A tryptophan sits between a phenylalanine and a tyrosine along one helix of ribosomal RNA large subunit methyltransferase H from Alphaproteobacteria. This aromatic stretch, with the strands and charged loops beside it, formed the site for an antibody Fv. Every structure and change in binding described here was computed, and none was measured.

Target sequence: MILKIVRHLLKIKIVSVGEFKNNKLKLIFYDYVKKLPWNIDLKEIKQTKHKNSSLRKEKDSLNLLDYVGKNDLIICLDKSGKSISTQTLKQFISEWETYSKNINFLIGGPEGISNECLTKSDQIISFGRMTWPHLLARVMLAEQLYRVSSIISNHPYHRN

Starting antibody: VH: EVQLVQSGAEVKKPGESLRISCKGSGYTFTNYSIEWVRQMPGKGLEWMGDIKIFNGATNYSPSFQGHVTISADKSISTAYLQWSSLKASDTAMYYCARREQQDGRYFDYWGQGTLVTVSS VL: DIVMTQTPLSLPVTPGEPASISCKSSQSLLYAFYGLSHLTWYLQKPGQSPQLLIYWASNRFSGVPDRFSGSGSGTDFTLKISRVEAEDVGVYYCQNYLRFRATFGQGTKLEIK

Modelled complex:
């Protein structure tokens, strides 16, 4: 018996606080994104201007949530999240494709993502225990997505 | 102090519509999902689907997709399970339960149940 | 979908004796992201709603007596009651919540003989 597998071209939205101010980082980001087999959309949220860092963090986090599509999965990239490997990310991608999920990756500003927003997310992940600049974090995400796509297509970019 | 209070028992005829409710209290309603579970007379538990309260996102068991509608009104901390056309086979006890959206993949608090009887 | 199989379906026990219930899944419940098996145990006492006993295969929920314990990983899981008490009567269900869907086992009815 031949099983019909329903496949869905993944739609991935990266909703991130801050605008690229360094053309080199923007170029590197889109160099990875253009190689991906998935639909990737970047939505940049202007950082709230306020003296109180807690209010900036809270408002920016609410603004991130405003761009999440209904019925989409919400994945926060935050240093408080569980550290993941490339293989774990590959497993997520495979499951999301199999079950036709649309994905929103949320990346906060320098103060991180508010606890209220983290509580509403489906998963909280990190790229390890080190602190990374938020603009670089979106580039690292794009690189890891490309690395996962290379593993799936057996492209020599990834070495075990 | 976490409570889920469900609407009362219903007696209906096949083909009628019905909406039953589940009201949460003692916690921040929008931080959780509400799960719906059916228990037919003398049978086990069957997961029907859920709703993420914060944005209304729904997820249905294939067995119930298209047969029921799950919804919520977060302004009154209430989730709903609705049939547009009941069948006699819908006679069952219906539970709502709460689930944390992230790492929790378990239902920590349950409503008291709503008995739905569908007979001609 | 993942199929959950419980054994036994009926479990008569003398008070004070241990009890053991098996739950097997058709696929691994180990979720590599958390390093945990997403297996949950509920008790439904006669005439009551289900109540949470054990989550993540082995974690007791708040207020659950320590005579209840869960173990296992991957596909094979066990709920143990070290000394059954009269209040433990009811139907025990295992449940997974993996792949965006929840499924329950058939239930194990624990009775005092």
């Amino acid at each position: 018996m031949i099983l019909k597998i329903v496949r869905h071209l993944l739609k991935i939205k990266i909703v991130s606080v801050g605008e690229f101010k360094n053309n080199k980082l923007k170029l590197i980001f889109y160099d990875y994104v253009k190689k991906l087999p998935w639909n990737i959309d970047l939505k940049e949220i202007k950082q709230t201007k306020h003296k109180n860092s807690s209010l900036r963090k809270e408002k920016d986090s609410l603004n991130l949530l405003d761009y999440v599509g209904k019925n989409d999965l919400i994945i926060c990239l935050d240093k408080s999240g569980k550290s993941i490997s490339t293989q774990t990310l590959k497993q997520f991608i495979s499951e999301w494709e199999t079950y036709s999920k649309n994905i929103n990756f949320l990346i906060g500003g320098p103060e991180g993502i508010s606890n209220e927003c983290l509580t509403k997310s489906d998963q909280i992940i990190s790229f390890g225990r080190m602190t990374w600049p938020h603009l670089l974090a979106r580039v690292m995400l794009a690189e890891q997505l490309y690395r996962v796509s290379s593993i799936i297509s057996n492209h020599p970019y990834h070495r075990n | 102090e976490v409570q889920l209070v469900q609407s009362g028992a219903e007696v209906k005829k096949p083909g009628e519509s019905l909406r039953i409710s589940c009201k949460g209290s003692g916690y921040t309603f929008t931080n959780y999902s509400i799960e719906w579970v059916r228990q037919m007379p003398g049978k086990g538990l069957e997961w029907m689907g859920d709703i993420k309260i914060f944005n209304g996102a729904t997820n249905y068991s294939p067995s119930f997709q298209g047969h029921v509608t799950i919804s919520a009104d977060k302004s009154i901390s209430t989730a709903y399970l609705q049939w547009s056309s009941l069948k006699a086979s819908d006679t069952a006890m219906y539970y709502c339960a709460r689930r944390e959206q992230q790492d929790g993949r378990y239902f920590d608090y349950w409503g008291q149940g709503t008995l739905v009887t569908v007979s001609s | 979908d993942i199929v959950m199989t419980q054994t036994p379906l009926s479990l008569p026990v003398t008070p004070g004796e241990p009890a053991s219930i098996s739950c097997k899944s058709s696929q691994s419940l180990l979720y590599a992201f958390y390093g945990l098996s997403h297996l949950t145990w509920y008790l439904q006492k006669p005439g009551q709603s289900p109540q949470l006993l054990i989550y993540w295969a082995s974690n007791r929920f708040s207020g659950v007596p320590d005579r209840f314990s869960g173990s296992g990983s991957g596909t094979d899981f066990t709920l143990k009651i070290s000394r059954v008490e009269a209040e433990d009567v009811g139907v025990y269900y295992c449940q997974n919540y993996l792949r965006f869907r929840a499924t329950f086992g058939q239930g194990t009815k624990l009775e005092i003989k």

Antibody residues carry H: for the heavy chain or L: for the light chain, numbered sequentially along each; target residues have no prefix. Initially, L:F100 lay against the tryptophan, W96, L:F33 covered a patch around F92, and H:K52 paired with D122. Each mutant was made from the best design so far, the incumbent, and compared with it.

## Mutant 1: CDR-H1

With T to Y at position H:30, the antibody was predicted to be a far weaker binder. The threonine had only grazed K120, and the mutant could not be placed reliably on the target. The loop may lack room for an aromatic ring, but so faint a contact does not explain the loss.

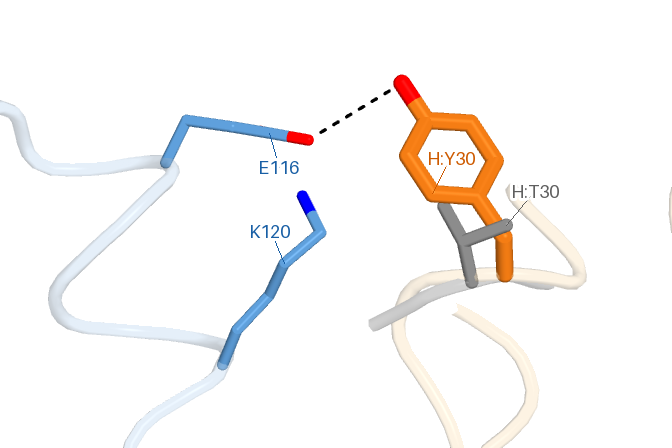
T to Y at H:30 near E116 and K120, with the old side chain gray, the new one orange and target residues blue. In every panel, a dashed line is a polar contact in that particular model; the description keeps to bonds found in a majority of the models.

## Mutant 2: CDR-H2 and CDR-L3

F to L at position H:54, with F to R at position L:100, was computed to be highly unfavorable. H:F54 had rested on L65, I74 and K120, and L:F100 on L73, W96, Y99 and K101. No dependable pose remained. Both swaps removed a ring from a largely nonpolar surface, so either could have been responsible.

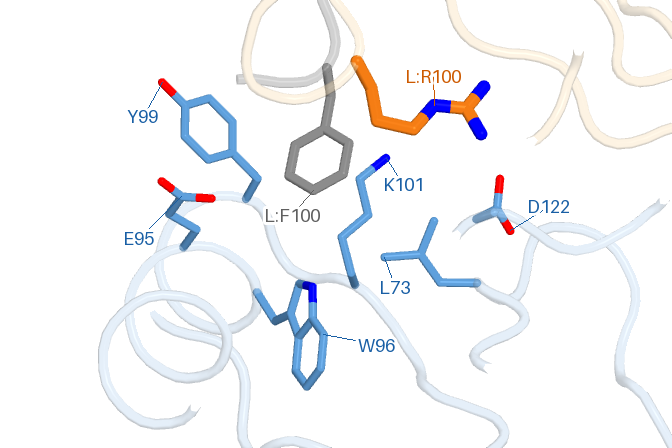
F to R at L:100, laid onto the earlier pose, with L73, W96, Y99 and K101.

## Mutant 3: CDR-L3

Predicted binding after R to G at position L:99 was better than the incumbent's. The arginine had leaned on Y99, whereas the glycine hydrogen-bonded to E95 through its backbone. L:Y34 replaced L:Y31 in bonding to Q123, and H:Q102 stopped packing on T119. Shedding the side chain may have let the loop settle closer to the helix. This mutant became the incumbent.

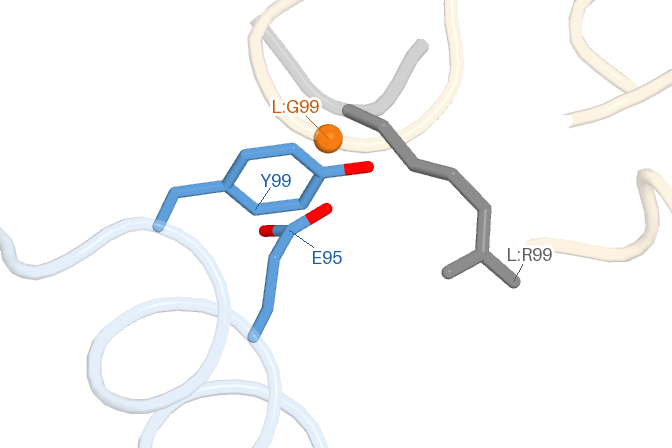
R to G at L:99 beside E95 and Y99.

## Mutant 4: CDR-H2

Combining K to R at position H:52 with N to Y at position H:55 gave a much weaker binder in the model. The arginine kept the salt bridge to D122 but bonded to the backbone of D72 instead of K120. The tyrosine gave up the asparagine's bond to D72 and lay on V68, I74 and K120, while H:F54 lost I74. Two larger residues may have crowded the loop, though neither can be blamed separately.

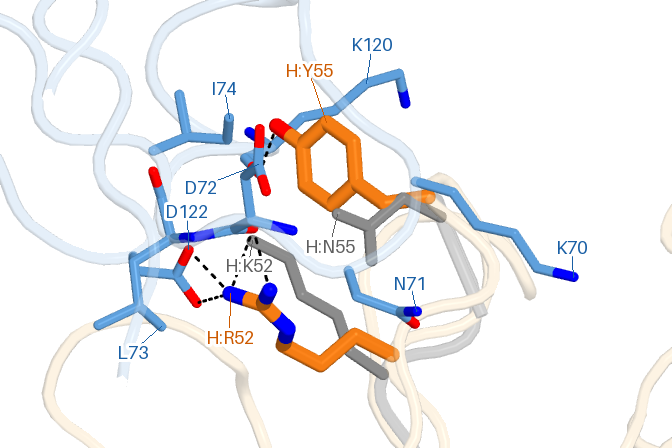
K to R at H:52 and N to Y at H:55, with D72, I74, K120 and D122.

## Mutant 5: CDR-H2 and CDR-L3

N to S at position H:55, with F to L at position L:100, was predicted to be strongly unfavorable. The binding mode became uncertain. Serine may be too short to reach the D72 backbone as asparagine had, and leucine, although hydrophobic, lacks the flat face that phenylalanine offered W96 and Y99.

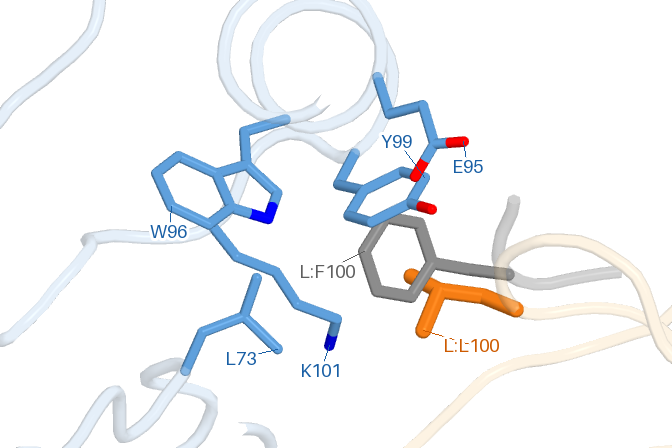
F to L at L:100 among L73, E95, W96, Y99 and K101.

## Mutant 6: CDR-H3 and CDR-L3

After Q to Y at position H:102 and L to I at position L:98, modelled binding was far worse than the incumbent's. The glutamine had hydrogen-bonded to the backbone of L118, T119 and S121, while the leucine only brushed E95 and Y99. No credible complex emerged. A rigid ring might fit poorly against that backbone, but the isoleucine could also have disturbed its own loop.

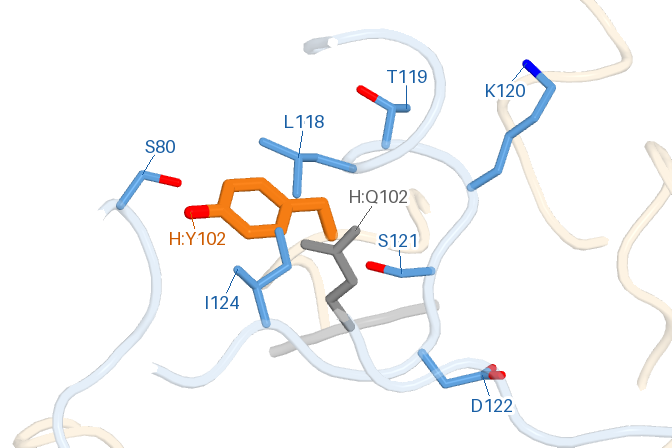
Q to Y at H:102 near L118, T119, S121 and I124.

## Mutant 7: CDR-H2

The mutant with K to V at position H:52 was expected to bind far more weakly. The lysine had formed a salt bridge with D122 and a hydrogen bond to the K120 backbone. Short, nonpolar valine can do neither, which probably explains why no convincing pose was found.

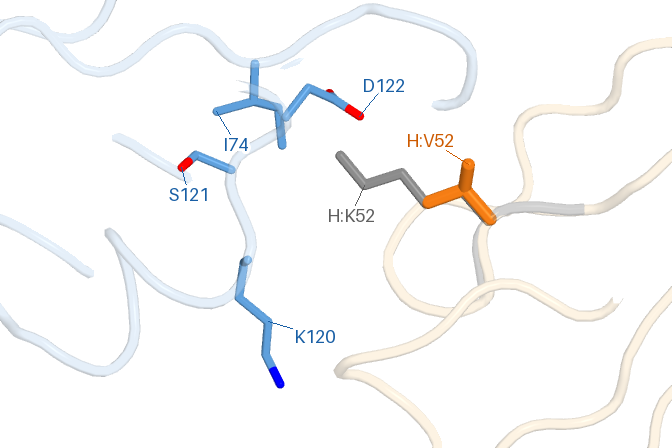
K to V at H:52, laid onto the earlier pose, with I74, K120, S121 and D122.

## Mutant 8: CDR-L1

Y to R at position L:31 was unfavorable in the prediction. Packing on F92 gave way to a salt bridge with E95, and H:K52 and H:N55 lost their bonds to the target's backbone. An exposed ion pair competes with water, and this one apparently did not repay the lost contacts.

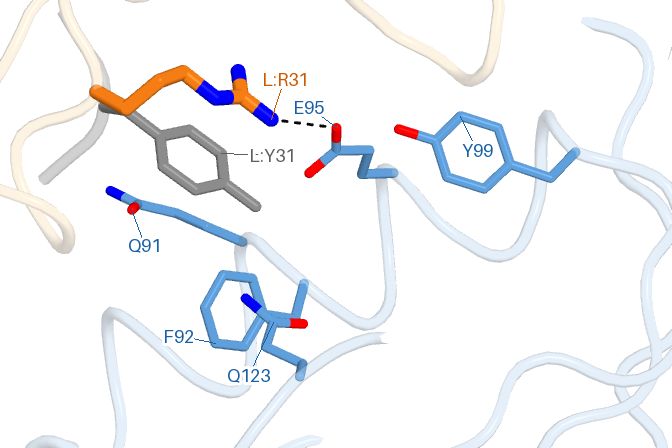
Y to R at L:31 near F92, E95 and Q123.

## Mutant 9: CDR-H3 and CDR-L3

Computed binding after R to M at position H:105 and F to L at position L:100 fell far below the incumbent's. The arginine had scarcely reached Q123, whereas the phenylalanine was well surrounded. The pose was again unresolved. Leucine at L:100 had now fared badly with different partners, casting suspicion on it without isolating it.

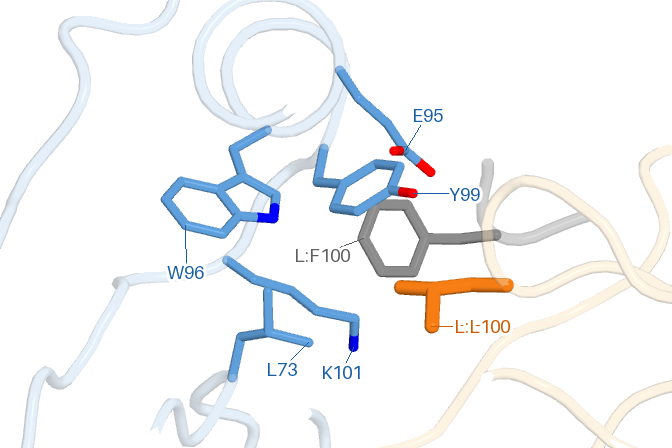
F to L at L:100 facing L73, W96, Y99 and K101.

## Mutant 10: CDR-L3

F to P at position L:100, with R to Q at position L:101, made a much weaker predicted binder. Both original residues had lain against Y99, and the mutant had no trustworthy placement. Proline removes the aromatic ring and constrains the backbone, while glutamine shortens the neighboring side chain; either could have loosened the loop's hold.

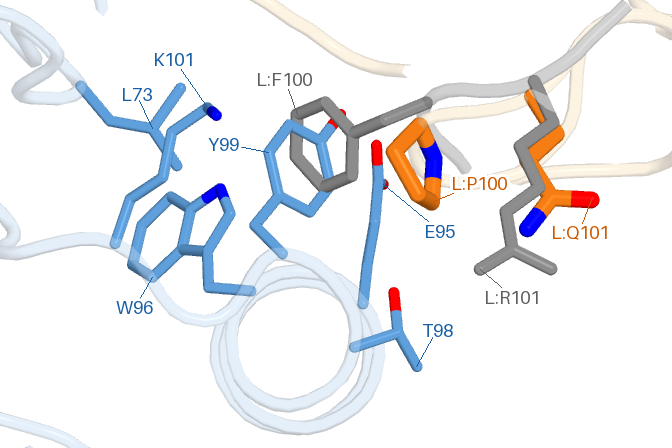
F to P at L:100 and R to Q at L:101, beside W96, Y99 and K101.

## Mutant 11: CDR-H3 and CDR-L1

Q to I at position H:101, with A to L at position L:32, was computed to be favorable. Both original residues had been at the margins of contact. The isoleucine packed on D122, and the leucine on T88 and Q91. The backbones of L:L32 and L:L30 bonded to Q91, and L:Y31 regained Q123, although H:K52 and H:F54 lost some contacts. Filling loose spaces plausibly helped, and both swaps were carried forward.

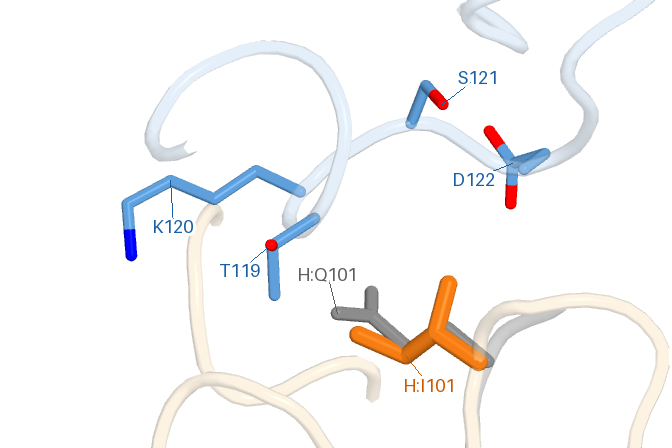
Q to I at H:101 alongside T119, K120, S121 and D122.

## Mutant 12: CDR-H3

Predicted binding after the reversal, I to Q at position H:101, was worse than the incumbent's. Packing on D122 faded to a glancing contact, and gains by H:F54 and H:Q102 did not compensate. Since L:L32 stayed in place, this showed that the isoleucine made its own contribution, perhaps by fitting more snugly than flexible glutamine.

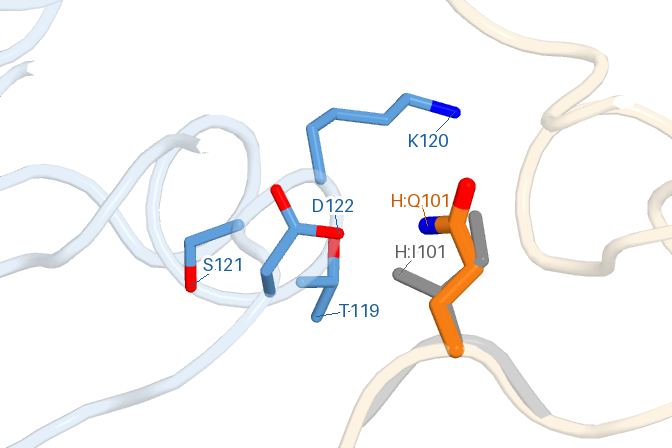
I to Q at H:101 next to T119, K120, S121 and D122.

## Mutant 13: CDR-H3 and CDR-L3

With Q to V at position H:102 and G to Y at position L:99, the antibody was modelled as a weaker binder. The valine traded hydrogen bonds to L118 and S121 for packing on T119, keeping I124. The tyrosine rested on E95 and Y99 but lacked the glycine's backbone bond, and CDR-L1 lost some contact with T88 and Q91. This mutant alone could not apportion the cost.

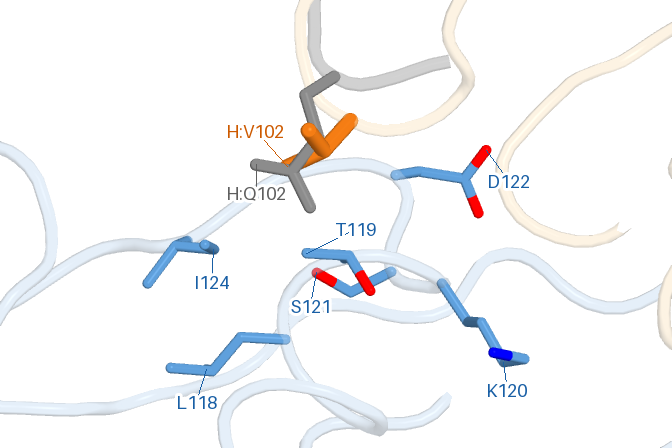
Q to V at H:102 with L118, T119, S121 and I124.

## Mutant 14: CDR-H2

K to H at position H:52 was predicted to be unfavorable. Histidine hydrogen-bonded to D122 and the K120 backbone, but the salt bridge disappeared. Nearby heavy-chain residues gained contacts as CDR-L1 lost some. Being polar but mostly uncharged, histidine seemed a partial substitute for lysine, costing less than valine had.

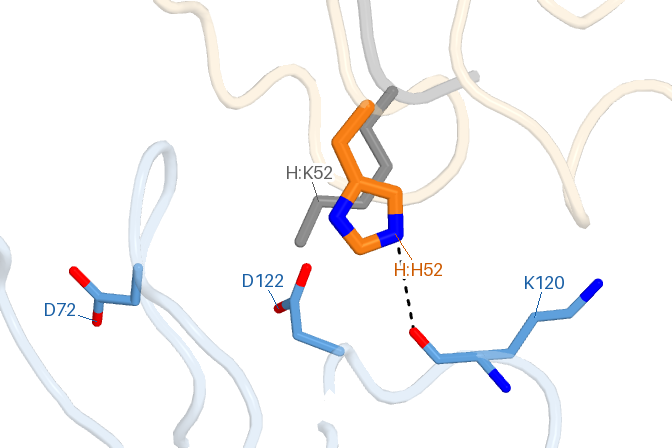
K to H at H:52 near D72, K120 and D122.

## Mutant 15: CDR-L1

After L to P at position L:32 and F to Q at position L:33, expected binding was much worse than the incumbent's. The model could not settle on a pose. Proline cannot donate a backbone hydrogen bond, which may have mattered at Q91, and glutamine is a poor match for I84, F92 and I125, where the phenylalanine had nestled.

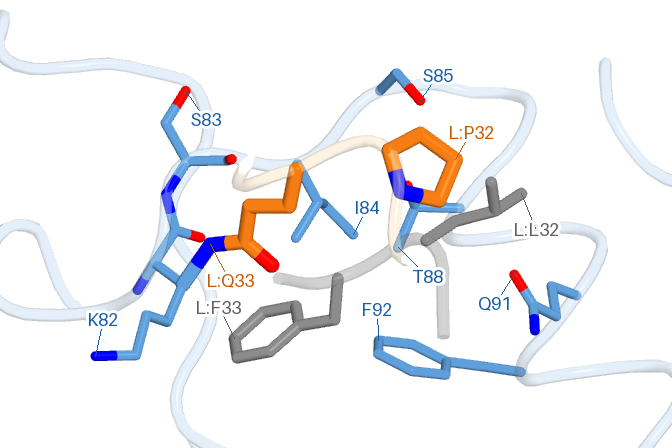
L to P at L:32 and F to Q at L:33, with I84, T88, Q91 and F92.

## Mutant 16: CDR-H3

Q to V at position H:102, on its own, gave a stronger predicted binder. The glutamine's side-chain hydrogen bonds gave way to packing on T119, while contact with I124 remained and the valine's backbone bonded to that of S121. H:N31 gained a bond to T119, though H:I101 stopped packing on D122. A compact side chain apparently suited this spot, which points to the tyrosine at L:99 as the liability in mutant 13. The valine was kept.

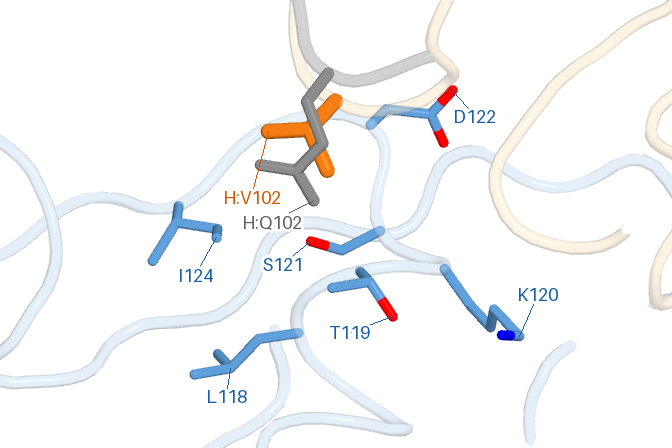
Q to V at H:102 among T119, S121, D122 and I124.

## The resulting antibody

Mutant 16 was the best design overall, carrying H:I101, H:V102, L:L32 and L:G99. It was predicted to bind far better than the starting antibody, with a confidently modelled interface.

Final antibody: VH: EVQLVQSGAEVKKPGESLRISCKGSGYTFTNYSIEWVRQMPGKGLEWMGDIKIFNGATNYSPSFQGHVTISADKSISTAYLQWSSLKASDTAMYYCARREIVDGRYFDYWGQGTLVTVSS VL: DIVMTQTPLSLPVTPGEPASISCKSSQSLLYLFYGLSHLTWYLQKPGQSPQLLIYWASNRFSGVPDRFSGSGSGTDFTLKISRVEAEDVGVYYCQNYLGFRATFGQGTKLEIK

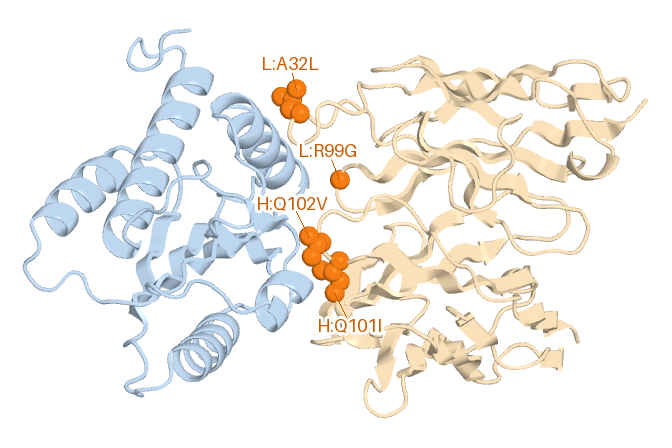
The final complex, with the target pale blue, the antibody pale orange and side chains that differ from the start as orange spheres.

## What this target wants

The predictions favor aromatic rings on the nonpolar surfaces: L:F100 against L73, W96 and Y99, and L:Y31 and L:F33 around F92. The phenylalanines were only replaced in double mutants, so their importance is inferred. D122 is best met by lysine at H:52.

Around these anchors, the predictions favor aliphatic side chains of modest size: isoleucine at H:101, valine at H:102 and, less directly shown, leucine at L:32. At L:99 they favor glycine, whose backbone bonded to E95.

They argue against bulk at L:99, tyrosine at H:30, removing the charge at H:52, and trading the ring at L:31 for a salt bridge. Prolines in the contacting light-chain loops and larger residues in CDR-H2 also look risky, though these were seen only in combination.